Residue replacements in an antibody Fv directed at a Caenorhabditis elegans glutaredoxin domain-containing protein

Target sequence: MGGVTSKVNVDVVQEQVKKDPVVMYTKTSCTFCNRAKDLFSDVRVAYKEVNLDTLKASQPDDYLGIVNGLVYTTRQTSVPQIFVCGRFIGGYTELDALRNSGHLFEAIAQCTGENSPKE

Starting Fv, heavy and light variable domains: VH: QVQLVQSGAEVKKPGASVKVSCKASGYTFTDYYINWVRQATGQGLEWMGGMNPKYGLTGYAQKFQGRVTMTTNTAISTAYMELSSLRSEDTAVYYCVRYEEKRGSGGVYTISDPWGQGTLVTVSS VL: QSVLTQPPSASGTPGQRVTISCSGSSSNIEIKTVSWYQQLPGTAPKLLIYSNNKRASGVPDRFSGSKSGTSASLAIGGLQSEDEADYYCAALVKNGKITKVFGGGTRLTVL

Predicted complex (target, then binder):
Amino acid sequence: MGGVTSKVNVDVVQEQVKKDPVVMYTKTSCTFCNRAKDLFSDVRVAYKEVNLDTLKASQPDDYLGIVNGLVYTTRQTSVPQIFVCGRFIGGYTELDALRNSGHLFEAIAQCTGENSPKE
Amino acid sequence: QVQLVQSGAEVKKPGASVKVSCKASGYTFTDYYINWVRQATGQGLEWMGGMNPKYGLTGYAQKFQGRVTMTTNTAISTAYMELSSLRSEDTAVYYCVRYEEKRGSGGVYTISDPWGQGTLVTVSS
Amino acid sequence: QSVLTQPPSASGTPGQRVTISCSGSSSNIEIKTVSWYQQLPGTAPKLLIYSNNKRASGVPDRFSGSKSGTSASLAIGGLQSEDEADYYCAALVKNGKITKVFGGGTRLTVL
Repeated sequence: MGGVTSKVNVDVVQEQVKKDPVVMYTKTSCTFCNRAKDLFSDVRVAYKEVNLDTLKASQPDDYLGIVNGLVYTTRQTSVPQIFVCGRFIGGYTELDALRNSGHLFEAIAQCTGENSPKE
Repeated sequence: QVQLVQSGAEVKKPGASVKVSCKASGYTFTDYYINWVRQATGQGLEWMGGMNPKYGLTGYAQKFQGRVTMTTNTAISTAYMELSSLRSEDTAVYYCVRYEEKRGSGGVYTISDPWGQGTLVTVSS
Repeated sequence: QSVLTQPPSASGTPGQRVTISCSGSSSNIEIKTVSWYQQLPGTAPKLLIYSNNKRASGVPDRFSGSKSGTSASLAIGGLQSEDEADYYCAALVKNGKITKVFGGGTRLTVL
């Protein structure tokens, strides 16, 4: 009941992006989302995907509040929207820049606690 | 021996551009990142960005977005950093640095070794 | 002004142990993976410590690094005159956006 009455639900987004070291908001049939997924697969980094089309279909009463909360947080409407350790880094271009300069694993380690290896 | 050897000192006027070269030897150039760091006289170190020579892809520090371009010529194992619209506060020694990032049993490994000898760029009227 | 804070100077006499700290300039800046660099006068920086506490090749075991929660430390034991240099920490920090940052540096004088 409460989720239906909210037009902008920033708290839900903030809680969601903190649950996993990497959280990515996507849509179905999104070329740059697929490139981001390929990047994560290539470097063997786990991520939580939140597909907005699936969310709209499965949680129609919550959808608008969550999408508006996301756009309020990131100031962007395009996907993918990628969070590392609860902070928005941008889309595919920004993710790729972190990888290309050699800083992606360092960024993820900031919230995984100890610097545990992922092989 | 693994080495990075940089081009010589440059004197530039405000508004000009400078392109610093960094020639690598003693290792497989495309297996490691190259990062660039500068140091104004009597000041600390400032990270400018880096690149993956294998794919020619770059990641720049936000401060330098729009003014810096990093490129390579893999046939001669050489990296380049070009900084445009120079100002007096860009006077600094510019270093290239070989950079490695990987995950291992001890955690994330971030190794920045070796450094080039540095290139002094002086921007003055 | 760096978001990573180091004391601007430190000193010791030969044989002593000196510790140099590195911390975020505010409580919201956390350091996870830290490296340390030595810069002798007139030379390029040289990597001493990577991954918080691992010595780079050729670095004597009297150099050690540690990290505790929100800060990192470089310790130099058995201080020698050739250790007189500037020392920098570096880490990837969140200051709005994620970026690589060096500390402001510590000038170590060997008396």

The site on the glutaredoxin domain-containing protein is largely helical and spans target Thr93 to Ala109. It is bordered by a strand (Arg87 to Ile89), a loop (Gln110 to Asn115) and the segment Val43 to Val45. Residues are numbered sequentially along each chain, not by an antibody convention. All structures and outcomes here are computed, and none has been checked by experiment. Each candidate is built from and compared with the best design so far, called the reference. The first reference is the starting Fv, which has no reliably modelled position on the target.

The first candidate changes heavy-chain Asn35 to Gln in CDR-H1 and heavy-chain Tyr109 to His in CDR-H3. Without a starting pose, neither old residue has assignable contacts. Predicted affinity rises, and both replacements enter the reference. The Fv now adopts a defined pose, with Gln35 hydrogen bonding to target His103 and the backbone of target Ser101, while His109 makes no persistent contact. The polar bonds may help seat the Fv, but the two replacements cannot be credited separately.

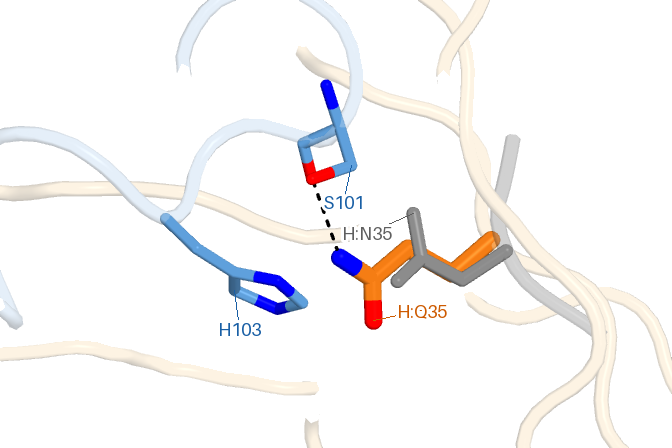
Heavy-chain Asn35 to Gln near target Ser101 and His103, with the old side chain gray, the new one orange and target residues blue. Here and below, any dashes link polar atoms that lie close in one sampled model; the discussion ignores those that don't recur across predictions.

The next candidate changes heavy-chain Glu101 to Lys in CDR-H3 and light-chain Lys100 to Asn in CDR-L3. Glu101 lies against target Gly102, His103 and Phe105 and hydrogen bonds to the backbone of target Phe105 and Glu106. Lys100 touches target His103 and forms a salt bridge with target Glu106. Predicted affinity falls sharply, and no dependable pose remains. Lysine cannot accept hydrogen bonds from backbone amides as a carboxylate does, and neutral asparagine cannot form a salt bridge, so either loss could be responsible.

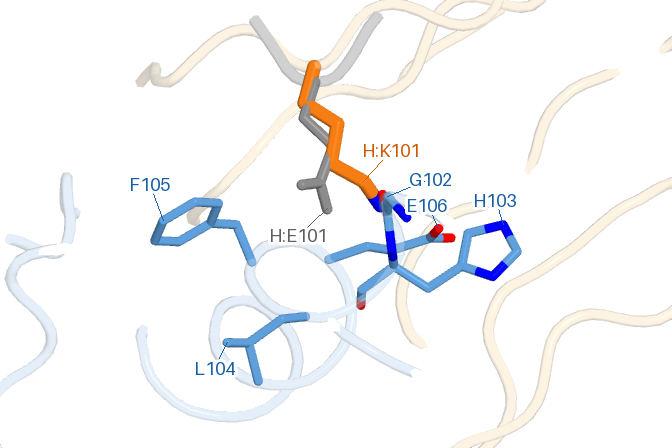
Heavy-chain Glu101 to Lys, overlaid on the reference pose with target Gly102 through Glu106.

Heavy-chain Leu57 to Gln in CDR-H2 is combined with light-chain Thr33 to Tyr in CDR-L1. Leu57 rests on target Asn100, and Thr33 grazes target Glu106 and Gln110. The result is a large fall in predicted affinity, with the Fv no longer clearly placed. A tyrosine ring may not fit where threonine sits, although a cost from the glutamine cannot be excluded.

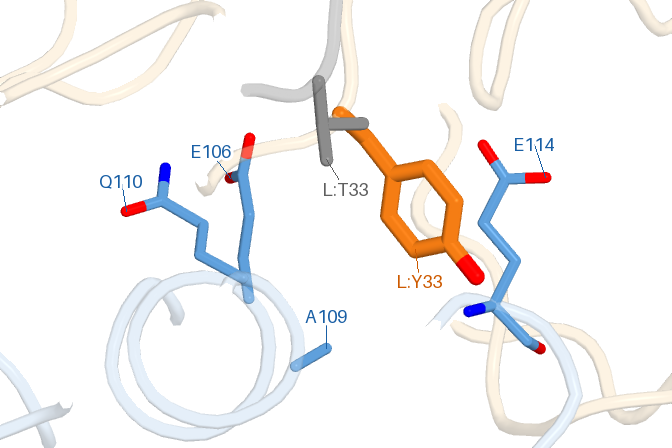
Light-chain Thr33 to Tyr, overlaid on the reference pose with target Glu106, Ala109, Gln110 and Glu114.

Within CDR-H3, heavy-chain Arg103 to Phe is paired with heavy-chain Ser105 to Pro. Arg103 lies against target Phe105, whereas Ser105 has no lasting contact. Predicted affinity falls steeply, and the pose becomes uncertain. Phenylalanine removes a flexible hydrogen bond donor and proline restricts the backbone, so the pair may alter how the loop meets the target.

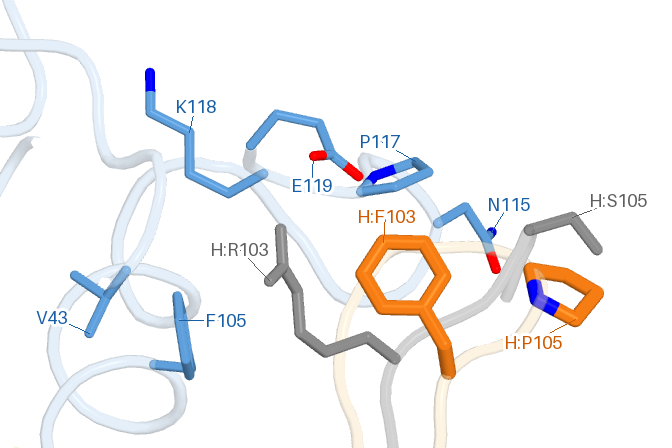
Heavy-chain Arg103 to Phe and Ser105 to Pro, overlaid on the reference pose with target Val43, Phe105, Asn115 and Pro117 through Glu119.

A single replacement, heavy-chain Thr110 to Ser, alters a CDR-H3 residue that sits against target Glu106. Predicted affinity falls, and the complex is not modelled with confidence. Serine keeps the hydroxyl but lacks the methyl group, which suggests that threonine's branched shape supports packing or loop conformation.

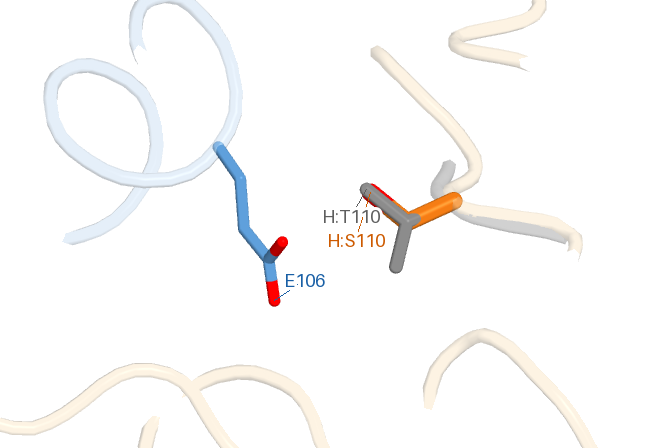
Heavy-chain Thr110 to Ser beside target Glu106.

Another candidate carries heavy-chain Tyr33 to Glu in CDR-H1 and heavy-chain Leu57 to Tyr. Tyr33 covers target Asn100, Ser101 and Gly102 and hydrogen bonds to the backbone of target Arg99, while Leu57 touches target Asn100. Predicted affinity falls far below the reference, and no clear pose emerges. Glutamate probably cannot replace the broad ring and its hydroxyl donor, though added bulk at position 57 may contribute.

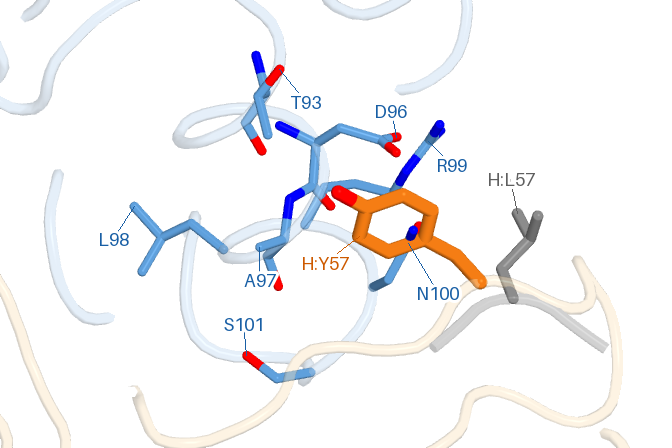
Heavy-chain Leu57 to Tyr, overlaid on the reference pose with target Thr93 and Asp96 through Ser101.

Heavy-chain Tyr99 to Asn in CDR-H3 comes with light-chain Ser51 to Arg in CDR-L2. Tyr99 contacts target Gly102 and His103 and hydrogen bonds to the Gly102 backbone and to target Glu106. Ser51 has no consistent partner. Predicted affinity falls sharply, leaving the Fv without a defined position. Asparagine is probably too short to span tyrosine's contacts, and arginine adds size and charge whose effect is not isolated.

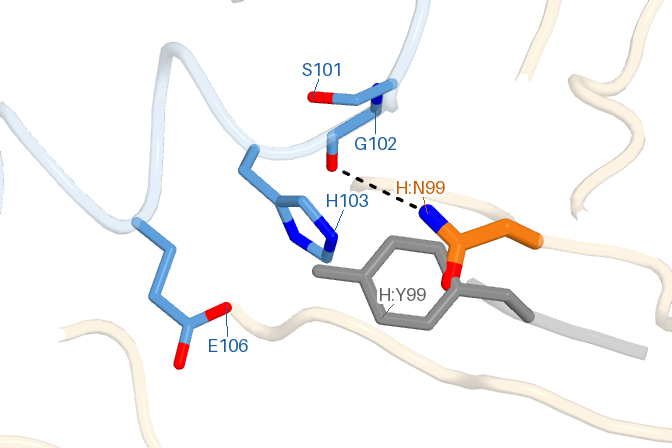
Heavy-chain Tyr99 to Asn near target Ser101, Gly102, His103 and Glu106.

Heavy-chain Gly104 to Met adds a side chain at a CDR-H3 position with no stable target contact. Predicted affinity is essentially unchanged, and the reference keeps glycine. Methionine also finds no partner, which likely explains why it is tolerated without benefit.

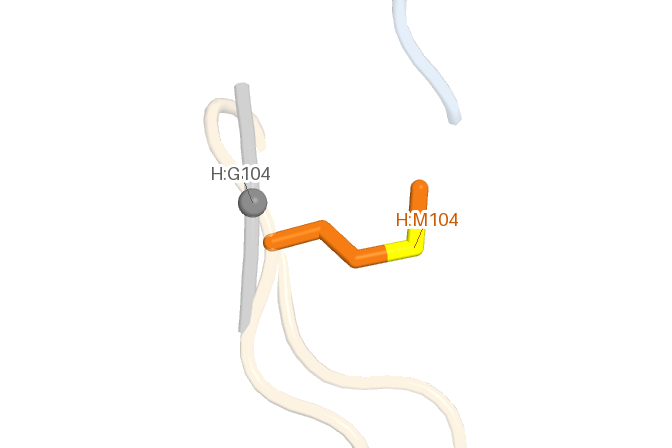
Heavy-chain Gly104 to Met, with no target residue near enough to draw.

The following candidate changes heavy-chain Gly59 to Leu in CDR-H2 and light-chain Glu30 to Arg in CDR-L1. Gly59 brushes target Ala97, Asn100 and Ser101, and Glu30 forms a salt bridge with target Arg87. A large fall in predicted affinity follows, with no trustworthy pose. Leucine may crowd the helix, and arginine would turn an attractive charge pair into a repulsive one.

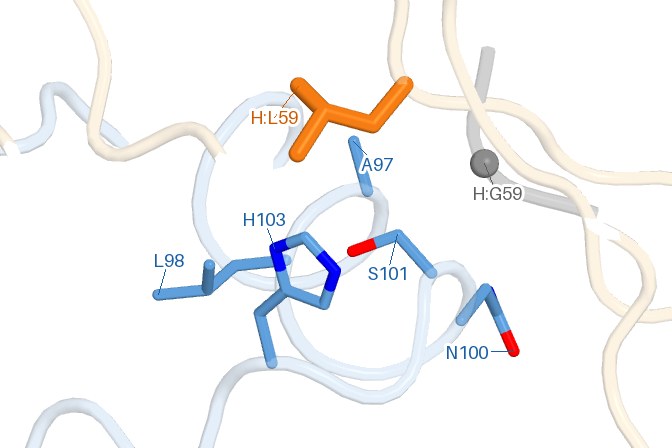
Heavy-chain Gly59 to Leu near target Ala97, Leu98, Asn100, Ser101 and His103.

Heavy-chain Ser105 to Gly is joined by light-chain Leu92 to Ser in CDR-L3. Ser105 has no regular contact, but Leu92 lies against target His103, Glu106 and Ala107, and its backbone hydrogen bonds to target Gln110. Predicted affinity falls steeply, and the pose is unresolved. Loss of leucine's nonpolar surface is a plausible cause, though glycine could also loosen CDR-H3.

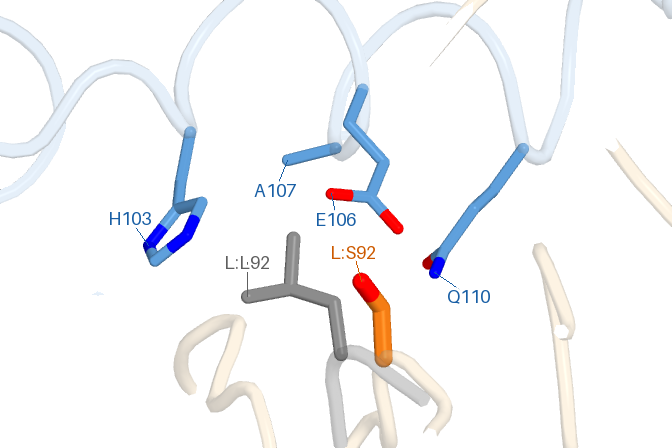
Light-chain Leu92 to Ser, overlaid on the reference pose with target His103, Glu106, Ala107 and Gln110.

Next, heavy-chain Gln35 to Asn restores the starting residue, alongside light-chain Lys32 to Phe in CDR-L1. Gln35 hydrogen bonds to target Ser101 and His103, and Lys32 rests on target Gln110. Predicted affinity rises sharply, and this candidate becomes the reference. Asn35 keeps both hydrogen bonds, while Phe32 meets target Ile89 and Ala107 in a shifted pose. Light-chain Ile31 now touches target Arg87, heavy-chain Glu101 bonds to the backbone of target Leu104, and heavy-chain Arg103 approaches the like-charged target Arg44. Heavy-chain Trp47 loses contact with target Ser101, as does heavy-chain Tyr99 with target Gly102. Covering a nonpolar patch with a ring is a likely source of the gain, but its share cannot be separated from that of the reversion.

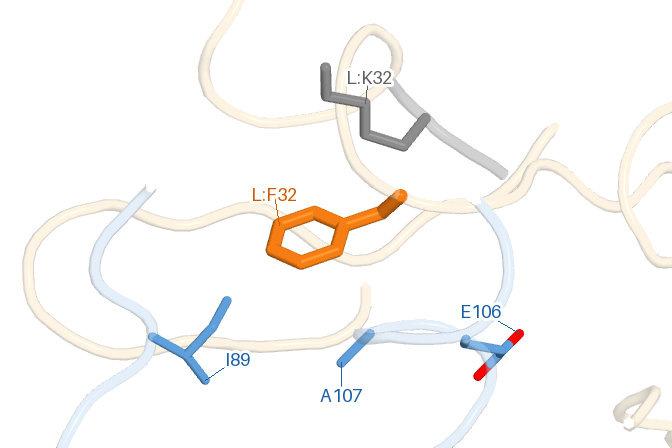
Light-chain Lys32 to Phe near target Ile89, Glu106 and Ala107, with the earlier Fv overlaid on the candidate's pose.

Heavy-chain Thr58 to Leu in CDR-H2 is paired with light-chain Thr33 to His. The Thr58 backbone hydrogen bonds to target Asn100, while Thr33 now shares a backbone-to-backbone hydrogen bond with target Glu106 and contacts target Gln110. Predicted affinity falls by a wide margin, and no reliable placement is found. Both candidates with a ring at light-chain position 33 fare poorly, suggesting limited room, although each carries a second replacement.

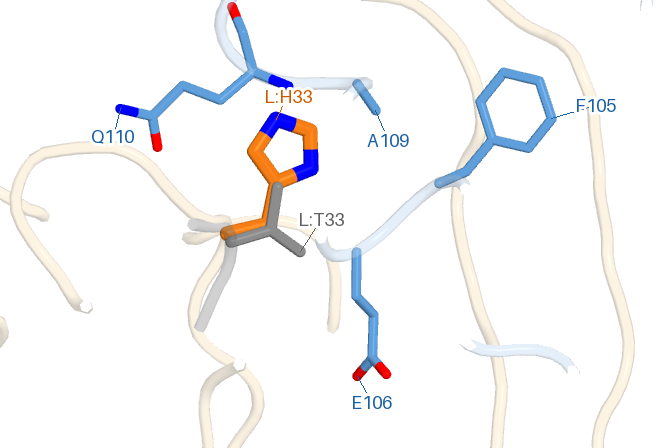
Light-chain Thr33 to His, overlaid on the reference pose with target Phe105, Glu106, Ala109 and Gln110.

Heavy-chain Leu57 to Lys is made alone, where leucine still rests on target Asn100. Predicted affinity rises, and lysine is carried forward. Lys57 keeps the same contact, and the differences appear elsewhere. Heavy-chain Arg103 gains contact with target Phe105 and a hydrogen bond to the backbone of target Arg44, and heavy-chain Val108 meets target Ile108. Target His103 loses its bond to heavy-chain Asn35 and its contact with light-chain Lys100, and light-chain Thr33 loses its backbone bond to target Glu106. Lysine may suit this polar surface by offering a hydrocarbon stem with a solvated tip, but the local contacts do not explain the gain.

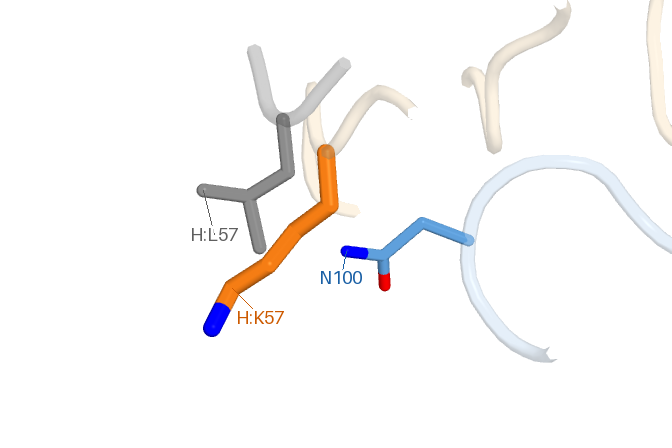
Heavy-chain Leu57 to Lys beside target Asn100.

Heavy-chain Gly56 to Asp changes the neighbouring CDR-H2 residue, which has no persistent target contact. Predicted affinity holds about level, so the reference stands. Asp56 likewise has no steady partner, and a new backbone hydrogen bond between heavy-chain Gly106 and target Glu114 brings no evident advantage.

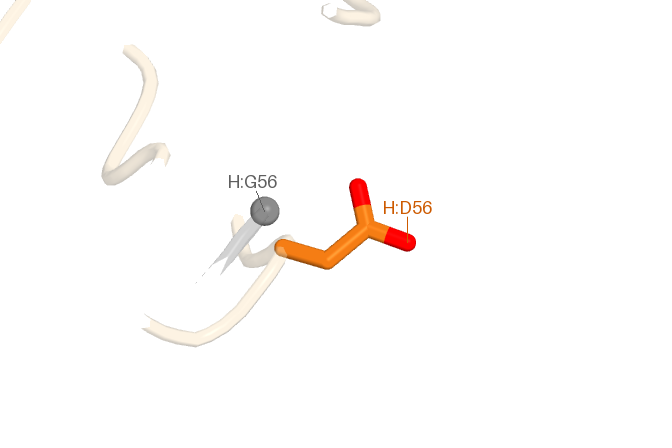
Heavy-chain Gly56 to Asp, with no target residue near enough to draw.

The best design overall differs from the start by heavy-chain Leu57 to Lys, heavy-chain Tyr109 to His and light-chain Lys32 to Phe. Its predicted affinity is far higher than that of the starting Fv, and its interface is confidently modelled.

Final Fv: VH: QVQLVQSGAEVKKPGASVKVSCKASGYTFTDYYINWVRQATGQGLEWMGGMNPKYGKTGYAQKFQGRVTMTTNTAISTAYMELSSLRSEDTAVYYCVRYEEKRGSGGVHTISDPWGQGTLVTVSS VL: QSVLTQPPSASGTPGQRVTISCSGSSSNIEIFTVSWYQQLPGTAPKLLIYSNNKRASGVPDRFSGSKSGTSASLAIGGLQSEDEADYYCAALVKNGKITKVFGGGTRLTVL

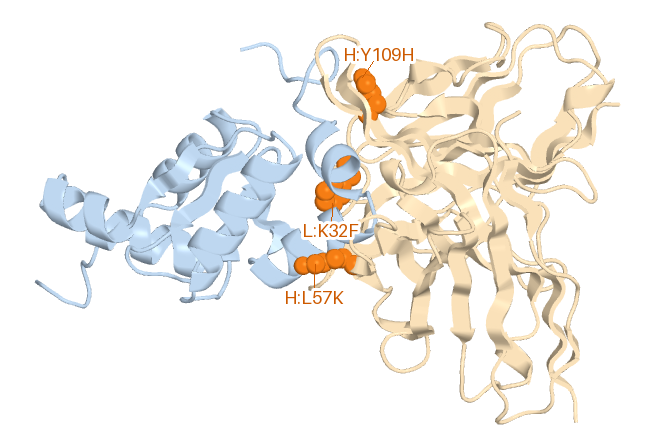
The final complex, with the target pale blue, the Fv pale orange and side chains that differ from the start as orange spheres.

The predictions favor a binder that surrounds target Asn100 to Glu106 with aromatic surfaces and hydrogen bonding groups. Heavy-chain Tyr33, Trp47 and Tyr99 supply the rings, heavy-chain Glu101 offers a carboxylate to the target backbone, and either Asn or Gln at heavy-chain position 35 reaches target Ser101. Target Glu106 is met by the branched heavy-chain Thr110 and the positive light-chain Lys100. The nonpolar surface of target Ile89, Leu98 and Ala107 is matched by hydrophobic light-chain Phe32, Leu92 and Ile98. Around this core, lysine is favored over leucine at heavy-chain position 57, and heavy-chain Arg103 and Val108 cover target Phe105. Light-chain Glu30, Lys54 and Lys97 pair with target Arg87, Glu114 and Glu94, respectively.

The predictions disfavor trimming heavy-chain Thr110 to serine. On the weaker evidence of paired replacements, they also argue against reversing or removing interface charges, replacing the contacting tyrosines or light-chain Leu92 with smaller polar residues, and adding bulk at light-chain Thr33 or heavy-chain Gly59. The side chains tried at heavy-chain positions 56 and 104 make no lasting contact with the target and offer no predicted gain.